User: How can a binder hold a surface where small hydrophobic side chains lie beside positively charged arginines and exposed backbone? My target is an HTH marR-type domain-containing protein, and I start from a 92-residue minibinder.

Target: MAGEAPAATRRPLDGLAGHLVRRVQQRHTALWAEVVSPVVTGPQYAVLAVLAEQPGSSQRELGAALDLDASTIAGLVARLESRGQISREPDEVDARKKTLRLTPAGETLRASLAPRVDALQDALTGALTPGEREQLRDLLHRILAD

Starting binder: SPLEELYKAFVEKLKEARKKVNSPAFQEFLRKVAEANTAMELQKAADDYDPGDSEDAKELMRAAYSLAAAIGLASPEEAREILERIREIIAQ

Modelled complex:
């Protein structure tokens, strides 16, 4: 059973880093609903957050920034656009190119969620010292660097 | 409060949409909104609704999404109060 297999003193598969990562992701998802929002998902917030930092990104650039495949980012963008939280605009240089921006509603939503996302980081890693949190981020970056 | 302001915006858009929209889909949307007891149920009501080409219906739907997000951030007591006010205004 993924992420929930009990054992005498340790859970089965606890020696596998990949399994531990999956369990941490399950905890992150549960905390997200409780701490951040029951109605805005982590991936949806990530789109809002990237567009706050990189307004005018294309859909492809956004997918690359979030390491998401084309189908996944297309679905997220379509959903947020239909909700009025982001908009498509013609590029200032090439009007045939469409770029994405937060609407005022999207920016308000992002801003209201941001401090809760910060609180989620503390809740998720609360058992770790500041030095251990820094080390964890470094190790995760090295894993993701390929 | 941000929740109160979003409620008022929703009410404004509801009034505008009712002047021009009267499809079976719109009536079903209003019924689901009135029956919502949580932020997630309110969001689902909007997710299930296709406003077509009606700009008034689109604006109402967007206001519903903003309101649902704010309800999800509110205390349980504030959320219940706002959802009851929504139910009441739709019944008018």
């Amino acid at each position: 059973m993924a992420g929930e297999a009990p054992a005498a003193t340790r859970r089965p598969l606890d020696g596998l880093a990949g399994h531990l990562v999956r369990r941490v992701q399950q905890r992150h998802t549960a905390l997200w609903a409780e701490v951040v929002s029951p109605v805005v998902t982590g991936p949806q917030y990530a789109v809002l957050a990237v567009l706050a930092e990189q307004p005018g990104s294309s859909q492809r650039e956004l997918g690359a920034a979030l390491d998401l495949d084309a189908s996944t980012i297309a679905g997220l963008v379509a959903r947020l656009e239909s909700r009025g939280q982001i908009s498509r605009e013609p590029d200032e240089v090439d009007a045939r190119k469409k770029t994405l921006r937060l609407t005022p509603a999207g920016e308000t939503l992002r801003a209201s969620l941001a401090p809760r996302v910060d609180a989620l980081q503390d809740a998720l890693t609360g058992a770790l010292t500041p030095g251990e949190r820094e080390q964890l981020r470094d190790l995760l970056h090295r894993i993701l660097a390929d | 409060s941000p929740l109160e302001e979003l409620y008022k915006a929703f009410v404004e858009k509801l009034k505008e949409a009712r002047k021009k929209v009267n499809s079976p889909a719109f009536q079903e949307f209003l019924r689901k909104v009135a029956e919502a007891n949580t932020a997630m149920e309110l969001q689902k009501a909007a997710d299930d609704y296709d406003p077509g080409d009606s700009e008034d219906a689109k604006e109402l739907m967007r206001a519903a999404y903003s309101l649902a997000a704010a309800i999800g951030l509110a205390s349980p007591e504030e959320a219940r109060e706002i959802l009851e006010r929504i139910r009441e205004i739709i019944a008018q």

Expert: It has to cover the nonpolar parts while leaving polar groups with partners or water. All structures and binding outcomes here are computed predictions, with no experimental measurement behind them.

The binder's helix 3 meets the target's P38 and V39, in a loop, and its helical R79 and R83. Binder helix 4 reaches target R83, G84, L113 and R116. Each design mutates the running best, initially the starting binder.

User: What does Y65L do, in helix 4?

Expert: The tyrosine rests against target R83. With leucine, the modelled interaction gets much weaker, so the mutation is dropped. Leucine still touches that arginine, and the contacts do not explain the loss; its branched shape may fit poorly.

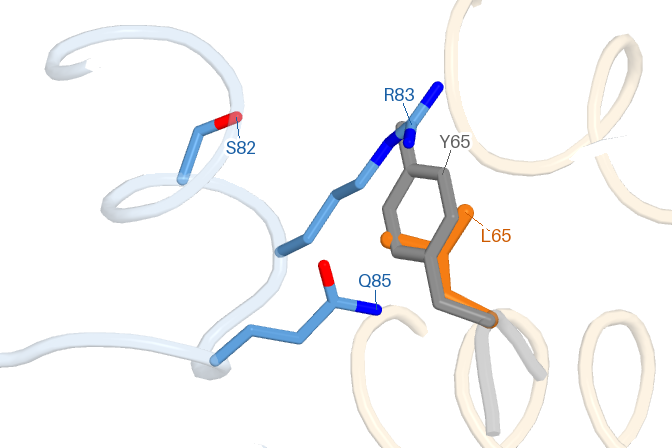
Y65L beside target S82, R83 and Q85, with the old side chain in gray, the new in orange and target residues in blue. In every panel, a dashed line is a polar contact in that particular model; the description keeps to bonds found in a majority of the models.

User: And A69I, a turn further along?

Expert: The alanine only grazes target V39 and L109. The modelled interaction gets weaker, and alanine stays. Isoleucine presses against target V39, V40 and L109, and binder R62 gains a hydrogen bond to the target's S82 backbone, but binder Q43 loses its bond to target R83. The bulk may shift how the helices sit.

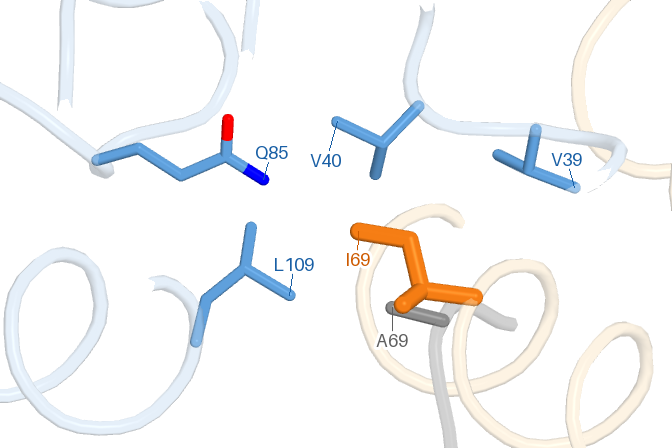
A69I with target V39, V40, Q85 and L109.

User: What about M40I/R62H?

Expert: Binder M40, in helix 3, covers target P38 and V39, while R62, in helix 4, lies against target G84. The modelled interaction gets stronger, making this the running best. Isoleucine keeps only the P38 contact; histidine meets target R83 and G84 and hydrogen bonds to the S82 backbone. That bond may help, as may removing a positive charge near the target's arginines, but neither mutation is tested alone.

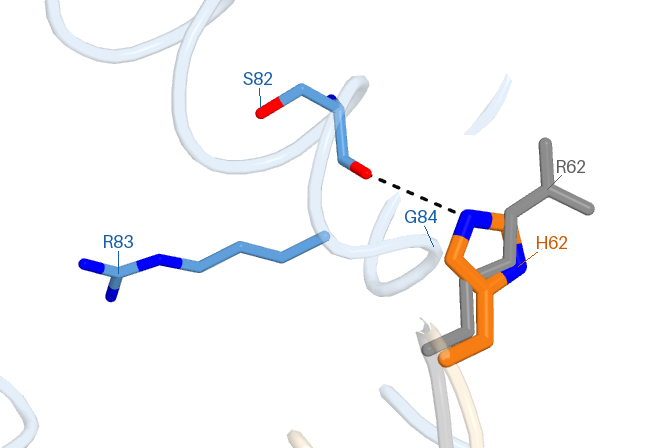
R62H with target S82, R83 and G84.

User: How does I40T/Y65W/A68Q fare?

Expert: Binder I40 touches target P38, Y65 touches target R83, and A68, in helix 4, skims target V39. The modelled interaction becomes far weaker, and the design is set aside. No reliable binding arrangement emerges, so crowding by the two larger side chains is only a guess.

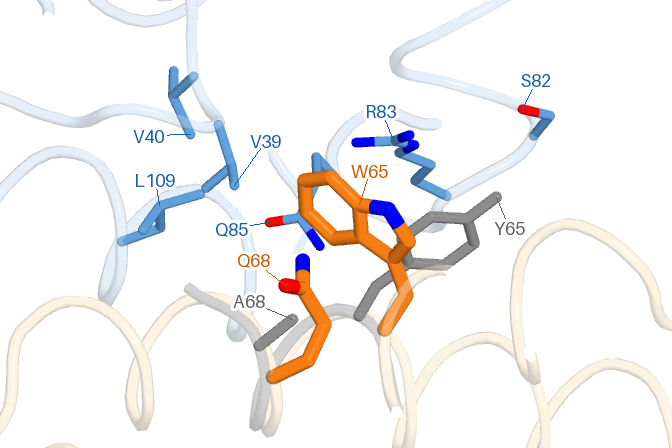
Y65W/A68Q near target V39, R83, Q85 and L109.

User: What happens with Y65Q?

Expert: This replaces the ring lying on target R83 with an amide. The modelled interaction is about unchanged, and the running best keeps tyrosine. Glutamine also lies on that arginine, and binder D47 gains packing against target R79. Apparently this position can manage without a ring.

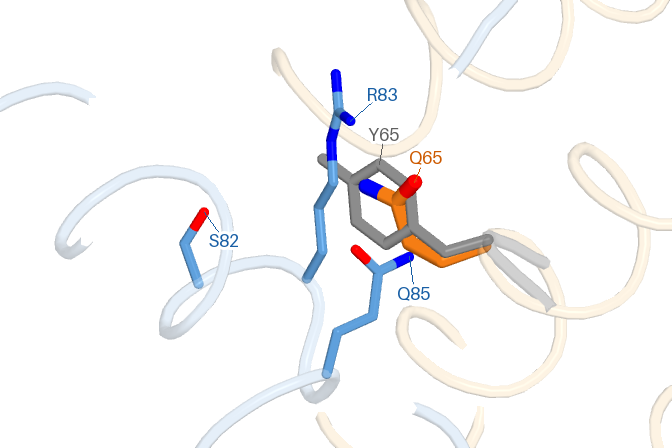
Y65Q with target S82, R83 and Q85.

User: And Q43I/G72I?

Expert: Binder Q43, in helix 3, touches target V39 and R83, hydrogen bonding to the valine's backbone and to the arginine. G72, in helix 4, hardly reaches target P38. The pair makes the modelled interaction much weaker and is discarded. The binder cannot be placed with confidence; lost polar contacts, added bulk or both could be responsible.

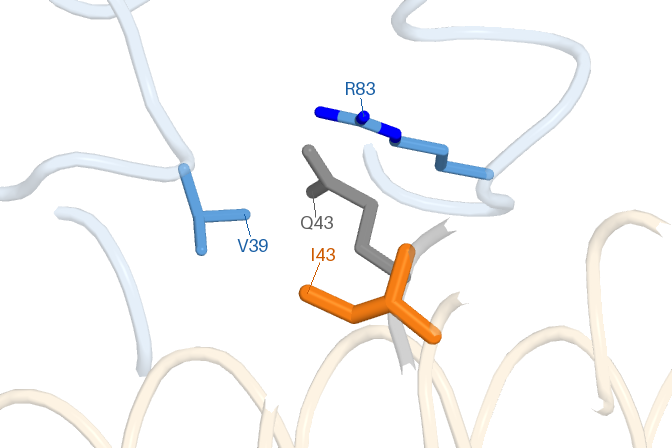
Q43I with target V39 and R83.

User: What comes of M61A/G72Y?

Expert: Both helix 4 residues make glancing contacts, M61 with target S82 and G72 with target P38. The modelled interaction gets far weaker, so neither mutation is kept. There is no dependable structure to inspect, though tyrosine may be too large beside the target loop.

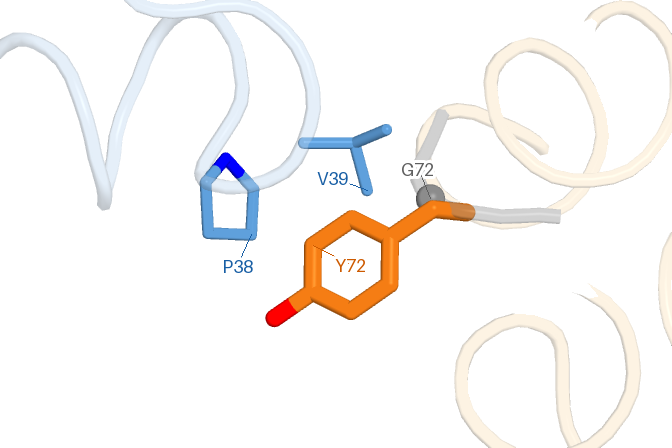
G72Y with target P38 and V39.

User: What does Q43M do?

Expert: The glutamine both touches and hydrogen bonds to target V39 and R83. With methionine the modelled interaction is weaker, and glutamine remains. Methionine touches both residues but forms neither bond, suggesting that an amide suits this partly polar spot better than a nonpolar chain.

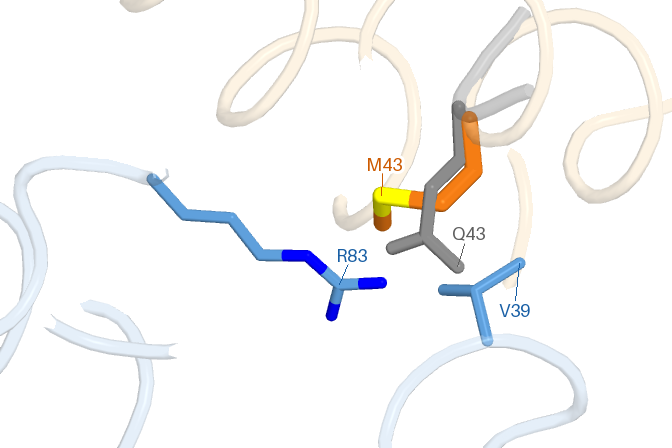
Q43M with target V39 and R83.

User: How about Y65F?

Expert: This removes the hydroxyl from the ring resting on target R83. The modelled interaction gets stronger, and Y65F joins M40I/R62H in the running best. Phenylalanine contacts target V39 and Q85 as well as R83, and binder D47 settles against target R79. Binder Q43 loses both hydrogen bonds and its packing on target R83, so those are evidently dispensable here. Without the hydroxyl, the ring may nestle more closely between the target's loops.

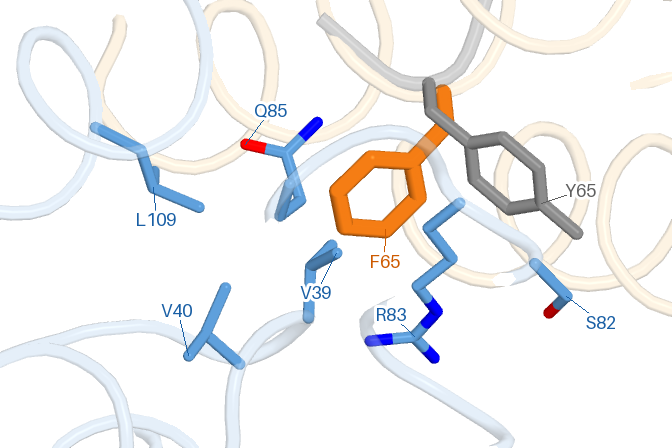
Y65F among target V39, R83, Q85 and L109.

User: What follows from I40L/F65M/S66A?

Expert: Binder I40 sits on target P38, F65 spans target V39, R83 and Q85, and its neighbour S66 brushes target Q85 and A105. A much weaker modelled interaction leaves the running best as it is. No trustworthy pose results, and the loss cannot be assigned to any one mutation.

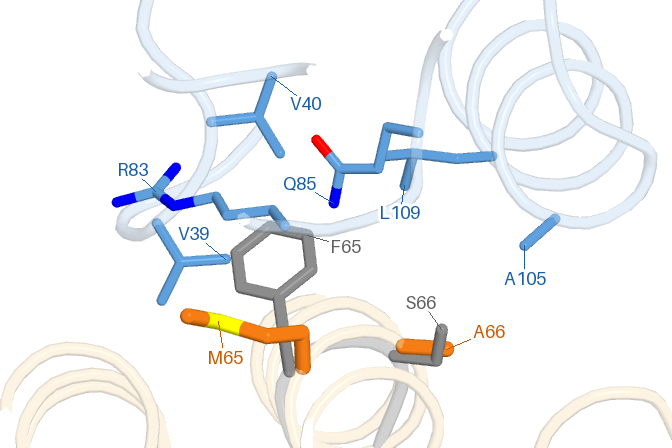
F65M/S66A near target V39, R83, Q85 and A105.

User: And D47R, in helix 3?

Expert: The aspartate forms salt bridges with target R79 and R83 and also leans on the former. Reversing its charge makes the modelled interaction far weaker, so aspartate stays. The new arginine finds no lasting contact, and binder F65 slips off target V39 and Q85, although binder Q43 regains its hydrogen bonds. The likely cause is that repulsion replaces attraction at the target's arginine pair.

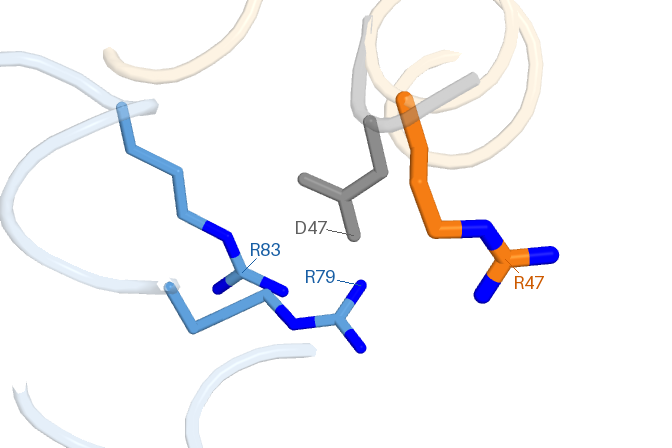
D47R with target R79 and R83.

User: What about M61Q/H62N?

Expert: Binder M61 grazes target S82, while H62 bonds to that serine's backbone and touches target R83 and G84. The modelled interaction gets weaker, and the pair is not adopted. Glutamine remains marginal, while asparagine loses the bond and only skims target R83 and G84. Binder K58 and Q43 gain backbone hydrogen bonds to target S82 and V39, respectively, but binder D47 and F65 lose packing. Asparagine may be too small to stand in for histidine, though its effect is not isolated.

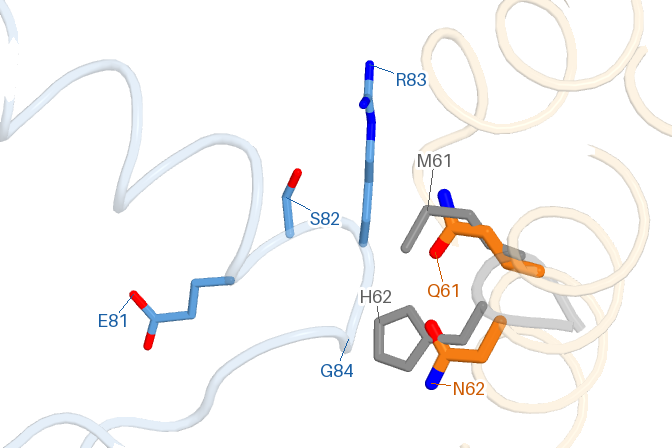
M61Q/H62N with target E81, S82, R83 and G84.

User: How does A39G/A69M/G72I turn out?

Expert: All three original residues make faint contacts: A39, in helix 3, with target V39, A69 with target V39 and L109, and G72 with target P38. The modelled interaction is much weaker, and all three stay as they were. Methionine and isoleucine turn their faint contacts into full ones, glycine has no steady partner, and binder D47 loses packing on target R79. The larger residues may wedge the surfaces apart, and glycine may loosen its helix.

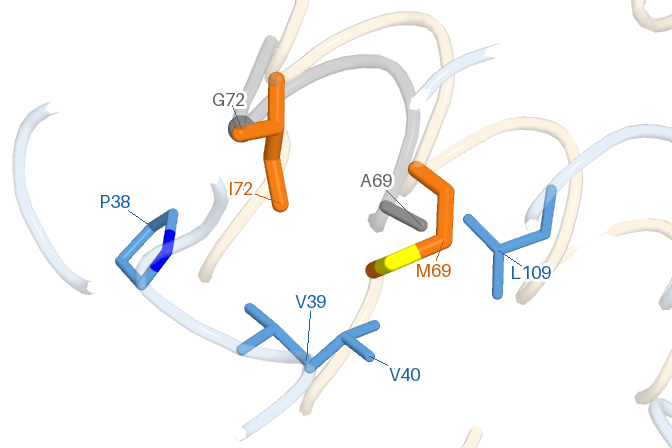
A69M/G72I with target P38, V39, V40 and L109.

User: And H62F/F65L?

Expert: The histidine bonds to the target's S82 backbone and touches its R83 and G84; the phenylalanine meets target V39, R83 and Q85. Here the modelled interaction gets far weaker, and the running best stands. Binder F62 keeps the packing but cannot make the side-chain hydrogen bond, and L65 touches only target R83. Binder Q43 recovers some contacts. Either mutation could contribute, and the result agrees with the earlier Y65L.

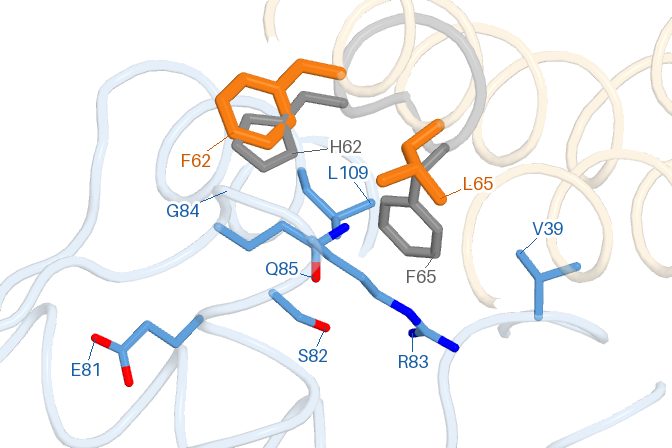
H62F/F65L near target V39, S82, R83, G84 and Q85.

User: What does M61A/A68V/G72F give?

Expert: The original residues lightly touch target S82, V39 and P38, respectively. The modelled interaction becomes much weaker, so nothing carries forward. Phenylalanine lands on target P38 and V39, while the other two hold no steady contact. Binder I40 loses target P38, and binder D47 loses its packing and salt bridge with target R79. The ring plausibly gains its place by displacing helix 3.

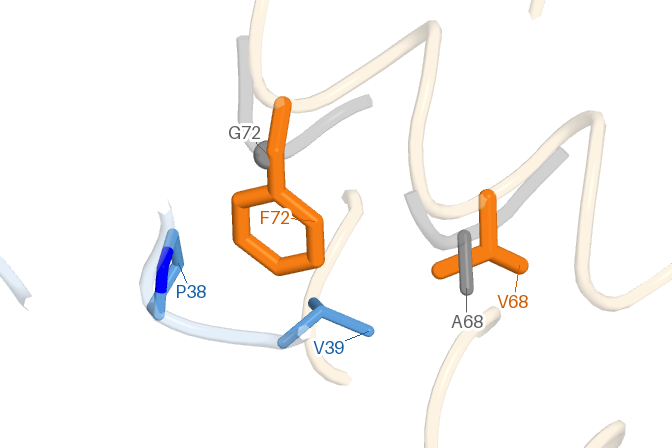
A68V/G72F with target P38 and V39.

User: What happens with F65R?

Expert: The ring lies against target V39, R83 and Q85. Arginine makes the modelled interaction far weaker, and phenylalanine is retained. The prediction settles on no convincing complex, probably because a positive charge is poorly tolerated between the target's valine and arginine.

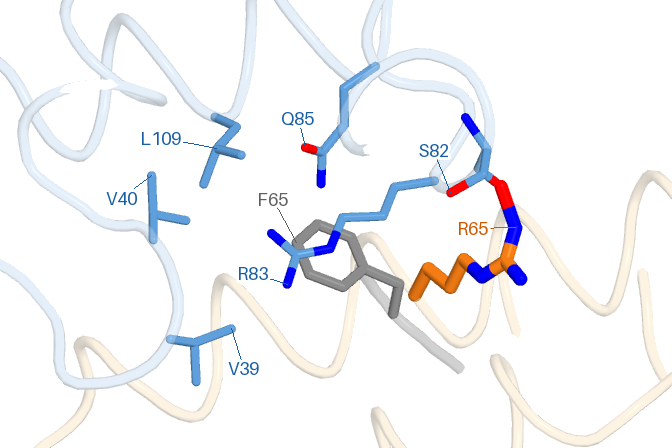
F65R among target V39, R83, Q85 and L109.

User: How about N37K/M61S/G72A?

Expert: Binder N37, in a loop, has no lasting target contact, M61 brushes target S82, and G72 brushes target P38. The modelled interaction gets stronger, and this becomes the running best. Alanine fits against target P38 and V39, and binder S66 gains a hydrogen bond to target Q85. Neither K37 nor S61 steadily touches the target. A methyl group may fill a gap too tight for larger residues, and alanine generally favors helices more than glycine does, but the three mutations are not tested separately.

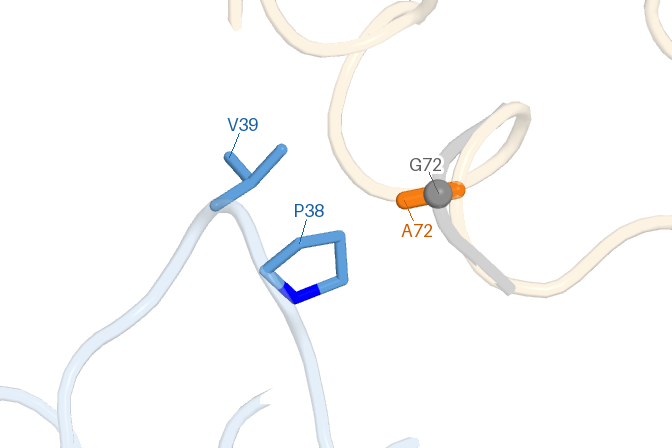
G72A with target P38 and V39.

User: Which design is best overall?

Expert: It is the one carrying N37K/M40I/M61S/R62H/Y65F/G72A. Its modelled interaction is much stronger than the starting binder's, and its interface is predicted with confidence.

Final binder: SPLEELYKAFVEKLKEARKKVNSPAFQEFLRKVAEAKTAIELQKAADDYDPGDSEDAKELSHAAFSLAAAIALASPEEAREILERIREIIAQ

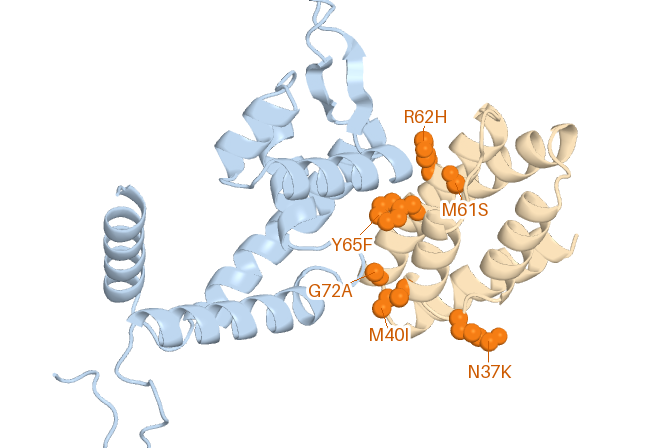
The whole final complex, with the target in pale blue, the binder in pale orange and side chains that differ from the start as orange spheres.

User: What does this target want from a binder?

Expert: On binder helix 3, the predictions favor a negative charge at 47, facing target R79 and R83. Isoleucine at 40 covers target P38, and glutamine at 43, beside target V39, does better than methionine, although its hydrogen bonds are absent from the best design.

On helix 4, they favor histidine at 62, which combines packing with a bond to the target's S82 backbone, and phenylalanine at 65, against target R83 and Q85. Serine at 66 supplies a hydrogen bond to target Q85, and alanine at 72 fits target P38 and V39. Binder L73, never varied, rests on target L113 and R116 and bonds to the latter through its backbone. Support for the choices at binder 40, 62, 66 and 72 comes only from combined mutations.

The predictions disfavor arginine at binder 47 or 65, leucine at 65, and designs with bulky residues at 69 or 72, even when those add contacts. They favor small side chains facing the target's P38 and V39 loop from those two positions, with the salt bridges to its arginines left intact.